# A nanobody against a bacterial PTS subunit IIB, one side chain at a time

The starting design is a nanobody that sits against a helix and the neighboring loops of subunit IIB from a bacterial PTS sugar transporter.

Target sequence: MDFSLVRVDNRLVHGQIIETWLPFLRATRIIVVNDEVASSFFRETVIRMAVPREVDVLVYGVEEFGLSDNARQNEDGRTIVLFSGLNDIMRAFEDGFRFPSLNIGNLYSDDCTLRCSPSVALAATDIAHIRTLLESGVTVELRSVPSDKPLDVRALLAPGNEQGR

Starting nanobody: QVQLQESGGGLVQAGGSLRLSCKASGIIVSRYTMTWYRQAPGKERELVALIFPSGIPLTVDSVKGRFTISRDNVQNTVYLEMNNLKPEDTAVYYCNAFDVDTLKDYWGQGTQVTVSS

Residues are numbered sequentially along each chain, without an antibody numbering scheme. The structures here are computed, and every change in binding is a prediction that has not been measured.

The nanobody's CDR2 lays Leu50, Phe52, Ile56 and Leu58 over a largely nonpolar target patch that includes Leu114, Ala124, Ile127 and Leu157. Nearby, the target's Arg131 is surrounded by nanobody residues: Tyr37 and Asn96 hydrogen-bond to it, Asp105 forms a salt bridge, and Phe98 lies against it. At the edge, framework Lys64 pairs with the target's Asp111.

Each step makes one edit to the nanobody and is compared with the incumbent, the best design so far.

## CDR2 and the nonpolar patch

The first step is Ser54→Thr, and predicted affinity holds about level. Ser54 has no stable contact with the target, and threonine only grazes the target's Pro159. Nanobody Thr33 and Thr35 gain hydrogen bonds, to the Leu157 backbone and to Arg131 respectively, without an evident benefit. The starting design remains the incumbent.

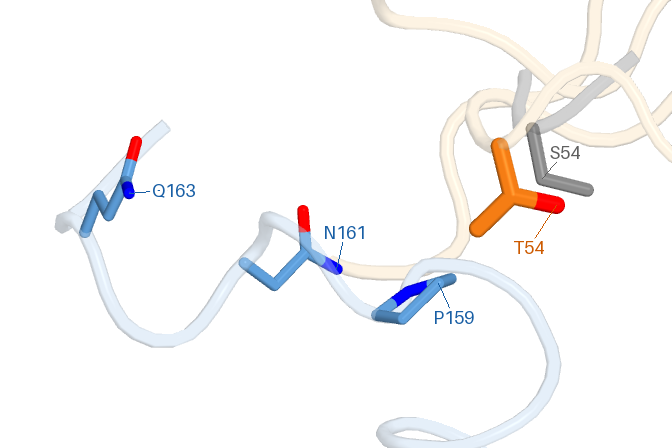
Ser54→Thr near the target's Pro159, with the old side chain in gray, the new one in orange and target residues in blue. Only one of the repeated predictions is pictured each time, with dashes for its possible hydrogen bonds; the discussion ignores those that don't recur across predictions.

With Leu58→Gln, predicted affinity falls. Leucine rests against the target's Thr113, Leu114 and Ala124, whereas the glutamine variant cannot be placed reliably on the target. A polar amide is probably a poor substitute for hydrocarbon on this surface, and leucine stays.

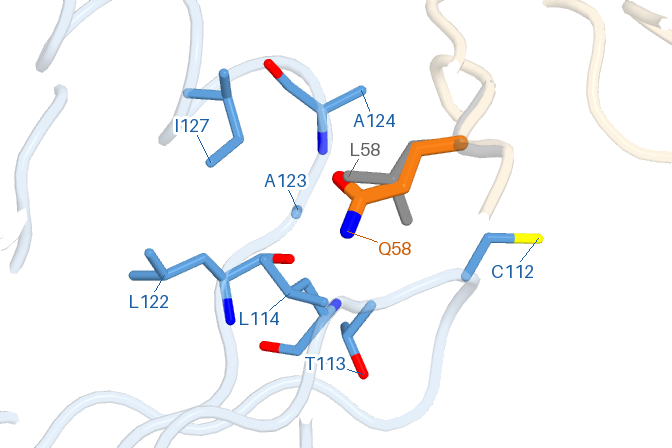
Leu58→Gln laid onto the earlier pose, beside the target's Thr113, Leu114 and Ala124.

Next door, Thr59→Met leaves predicted affinity essentially unchanged. Threonine brushes the target's Cys112 and Ala124, and methionine brushes only Ala124. The nanobody's Thr35 again gains a hydrogen bond to Arg131. Position 59 seems too peripheral for a longer side chain to help, and the edit is not kept.

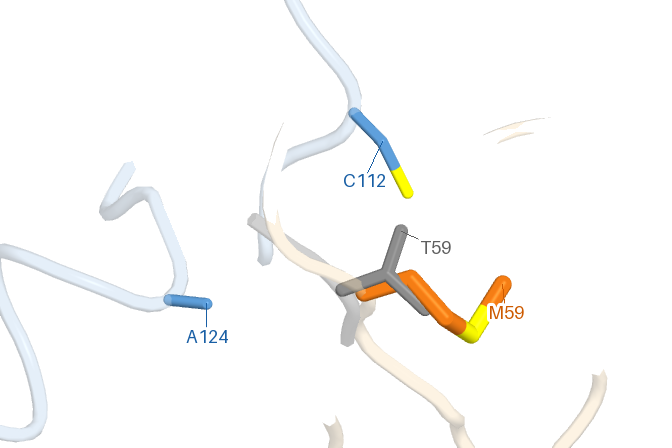
Thr59→Met with the target's Cys112 and Ala124.

Phe52→Tyr lowers predicted affinity. The phenylalanine ring sits among the target's Leu114, Ile127 and Leu157, and with tyrosine the complex becomes uncertain. The added hydroxyl may be too bulky or too polar for these nonpolar neighbors. The incumbent stands.

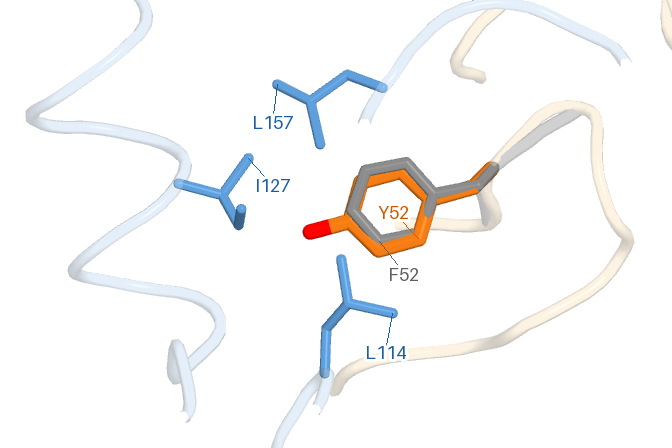
Phe52→Tyr overlaid on the earlier pose, among the target's Leu114, Ile127 and Leu157.

Back at position 58, Leu58→Val brings a fall in predicted affinity. No dependable arrangement replaces leucine's contacts with Thr113, Leu114 and Ala124. Valine is nonpolar but shorter and branched nearer the backbone, so together with glutamine it suggests that both leucine's shape and its hydrophobicity matter. Leu58 is retained.

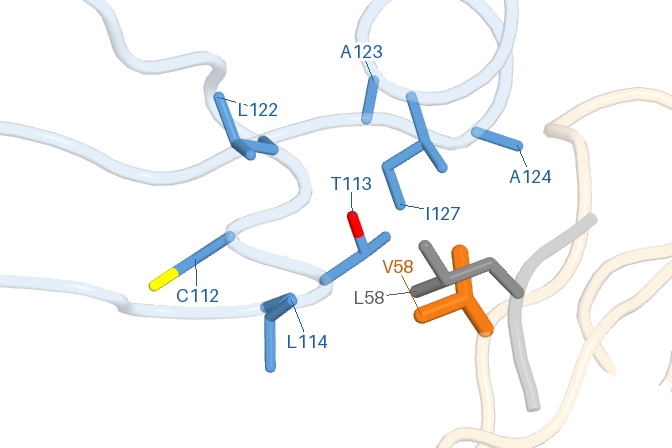
Leu58→Val near the target's Thr113, Leu114 and Ala124.

## CDR3 at Arg131 and Glu135

Predicted affinity falls with Phe98→Glu. Phenylalanine lies against the target's Arg131 and Glu135, and the glutamate variant has no convincing bound position. A carboxylate could in principle pair with the arginine, but it also removes the ring and brings negative charge toward Glu135. The edit is dropped.

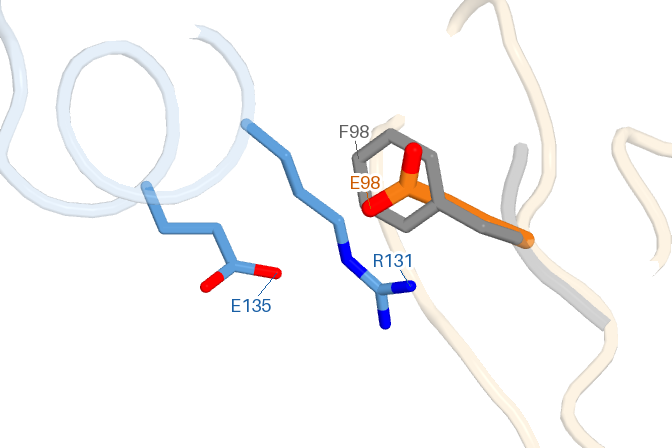
Phe98→Glu placed on the earlier pose, with the target's Arg131 and Glu135.

The opposite charge, Phe98→Lys, also lowers predicted affinity and leaves the binding geometry unresolved. Lysine might complement Glu135, but Arg131 would repel it. Since neither charge helps, the simplest inference is that the lost ring matters more than either potential salt bridge. Phe98 stays.

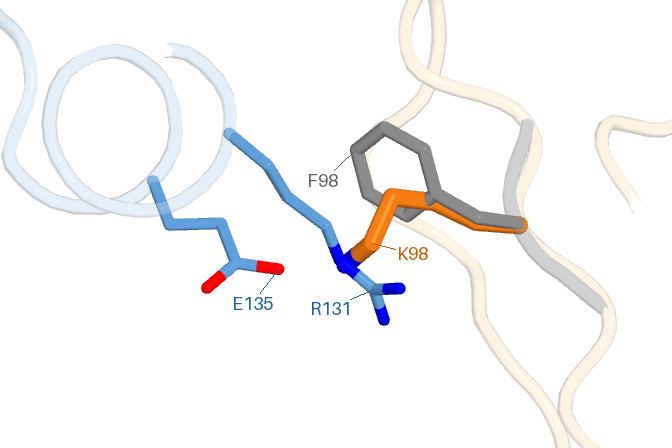
Phe98→Lys superimposed on the earlier pose, next to the target's Arg131 and Glu135.

When the edit is Asn96→Trp, predicted affinity falls. Asparagine hydrogen-bonds to the target's Arg131, and the tryptophan variant yields no trustworthy complex. The indole lacks asparagine's acceptor oxygen and may also crowd the arginine. The incumbent is unchanged.

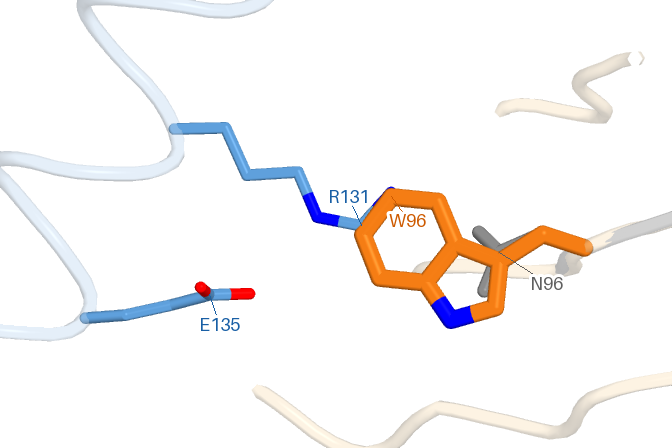
Asn96→Trp laid onto the earlier pose, by the target's Arg131 and Glu135.

## CDR1 beside Arg131

Thr35→Gln sends predicted affinity down. Threonine makes only light contact with the target's Arg131, and with glutamine the nanobody's placement is in doubt. So faint a contact does not explain the loss, though a longer side chain might disturb the arginine's other partners. Thr35 is kept.

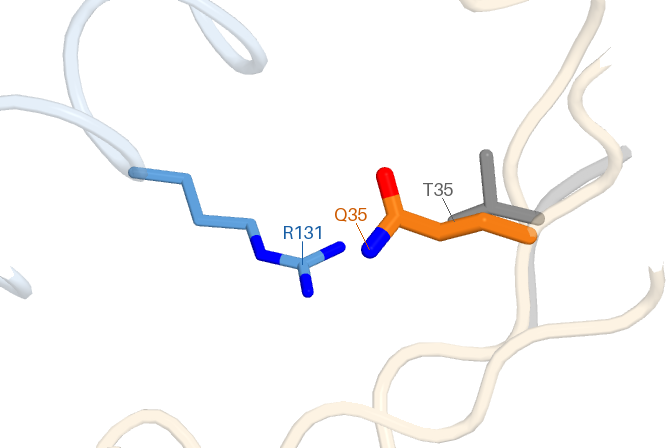
Thr35→Gln and the target's Arg131.

With Thr33→Leu, predicted affinity rises sharply. Threonine has no consistent target contact, while leucine reaches Arg131 and rests against it. Arginine carries a hydrocarbon stretch below its charged tip, which can make a good partner for a nonpolar side chain. CDR2 gains contacts too, with Leu50 meeting the target's Ala124 and Pro53 meeting Leu157. Leucine plausibly fills a gap and helps seat the neighboring loop. This variant becomes the incumbent.

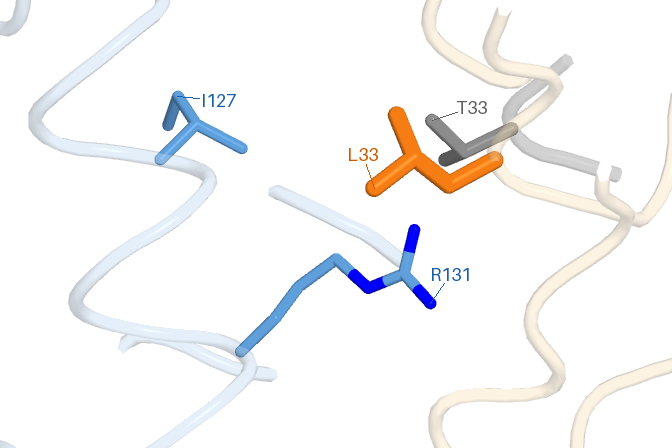
Thr33→Leu beside the target's Ile127 and Arg131.

Leu33→Gly, made on that new incumbent, produces a steep fall in predicted affinity. Glycine has no side chain to reach Arg131. The nanobody's Pro53 also loses the target's Leu157 and Ile56 loses Leu114, although Leu47 picks up Ala128. This supports the idea that bulk at position 33 steadies more than its own contact. Leu33 stays.

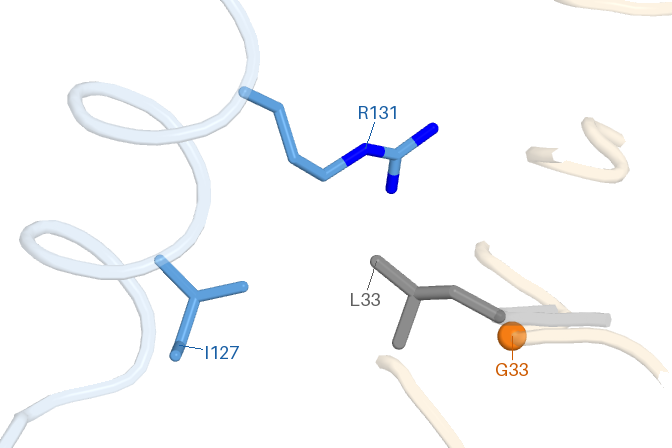
Leu33→Gly beside the target's Ile127 and Arg131.

## The helix face from Ala124 to Glu135

Predicted affinity falls a long way with Leu50→Trp. Leucine fits against the target's Ala124 and Ile127, and the tryptophan variant has no credible docked position. A large, rigid indole probably cannot be accommodated this close to the helix. The edit is discarded.

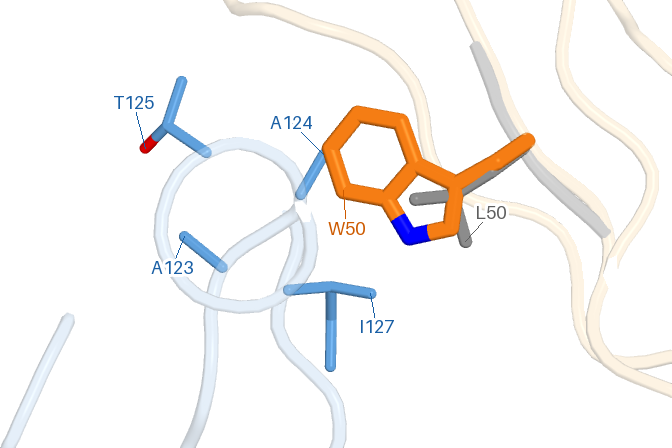
Leu50→Trp overlaid on the earlier pose, against the target's Ala124 and Ile127.

Phe98→Ile causes a large fall in predicted affinity. The ring's contacts with the target's Arg131 and Glu135 give way to an uncertain complex. Isoleucine is nonpolar and uncharged, so hydrophobicity alone seems insufficient here. Like glutamate and lysine, it lacks a flat aromatic face. The incumbent holds.

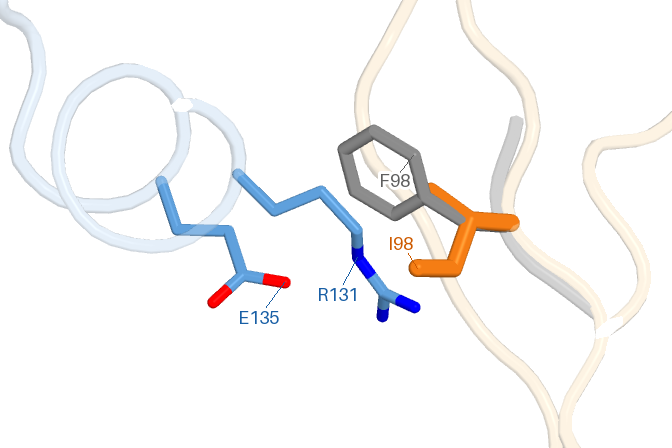
Phe98→Ile placed on the earlier pose, near the target's Arg131 and Glu135.

With Phe98→Trp, predicted affinity rises. Tryptophan keeps the contacts with Arg131 and Glu135, extends to the target's Leu134 and Leu157, and hydrogen-bonds to Glu135. The nanobody's Leu103 also comes to rest against Glu135. The indole offers a broader aromatic face and an NH donor, which likely suits this mix of charged and nonpolar neighbors. Trp98 joins Leu33 in the incumbent.

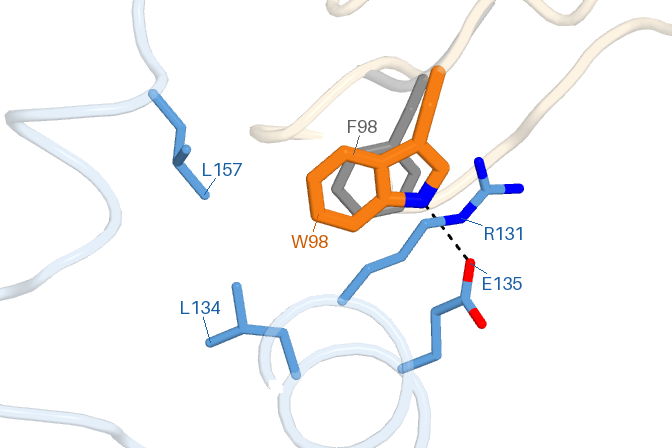
Phe98→Trp among the target's Arg131, Leu134, Glu135 and Leu157.

## Position 52 and the target's Leu114

Phe52→Leu raises predicted affinity. Phenylalanine touches the target's Leu114, Ile127 and Leu157, while leucine keeps only Leu114, and the nanobody's Asp105 loses some packing against Arg131. The contacts therefore do not explain the gain. A compact nonpolar side chain may simply fit more easily, which would agree with the tyrosine result, although that came from an earlier incumbent. Leu52 is carried forward.

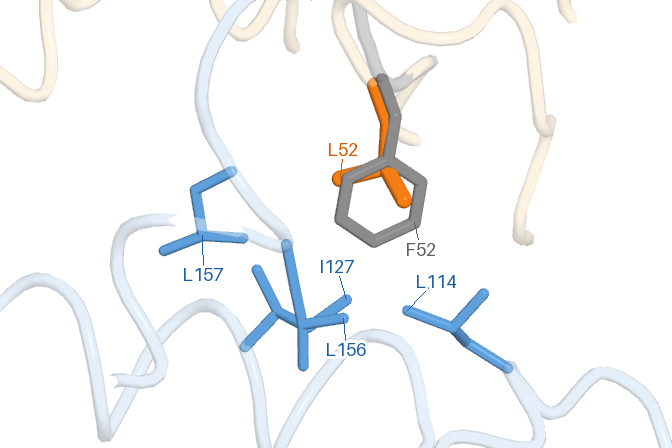
Phe52→Leu with the target's Leu114, Ile127 and Leu157.

## The assembled interface

The best design overall combines Thr33→Leu, Phe98→Trp and Phe52→Leu. Its predicted affinity is far higher than that of the starting design, and its interface is modelled with confidence.

Final nanobody: QVQLQESGGGLVQAGGSLRLSCKASGIIVSRYLMTWYRQAPGKERELVALILPSGIPLTVDSVKGRFTISRDNVQNTVYLEMNNLKPEDTAVYYCNAWDVDTLKDYWGQGTQVTVSS

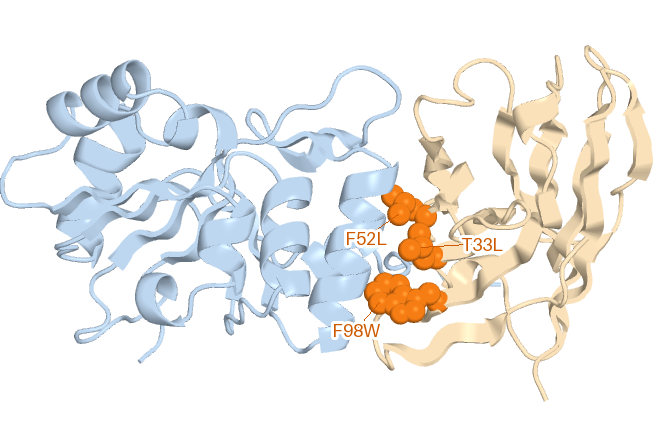
The final complex, with the target in pale blue, the nanobody in pale orange and the side chains changed from the start as orange spheres.

Some contacts shift along the way. In the final model, Leu33 against Arg131 and Trp98 against Leu157 no longer stand out, so the contacts seen when an edit arrives may be only part of its contribution.

## What this target wants from a binder

Over the target's Leu114, Ala124 and Ile127, the predictions favor medium-sized nonpolar side chains, with leucine at nanobody positions 50, 52 and 58. They disfavor tryptophan at 50, tyrosine at 52, and glutamine or valine at 58. The edits at peripheral positions 54 and 59 make little difference.

Around the target's Arg131 and Glu135, they favor leucine at nanobody position 33 and an aromatic ring at 98, best of all tryptophan with its hydrogen bond to Glu135. Asn96 and Asp105 supply polar partners for Arg131. Farther out, Lys64 pairs with the target's Asp111 and Val100 meets Leu157, though Lys64, Val100 and Asp105 are never varied.

The changes to avoid around the arginine, by these predictions, are stripping the side chain from 33, trading the ring at 98 for a charge or for isoleucine, and putting larger residues in place of Thr35 or Asn96.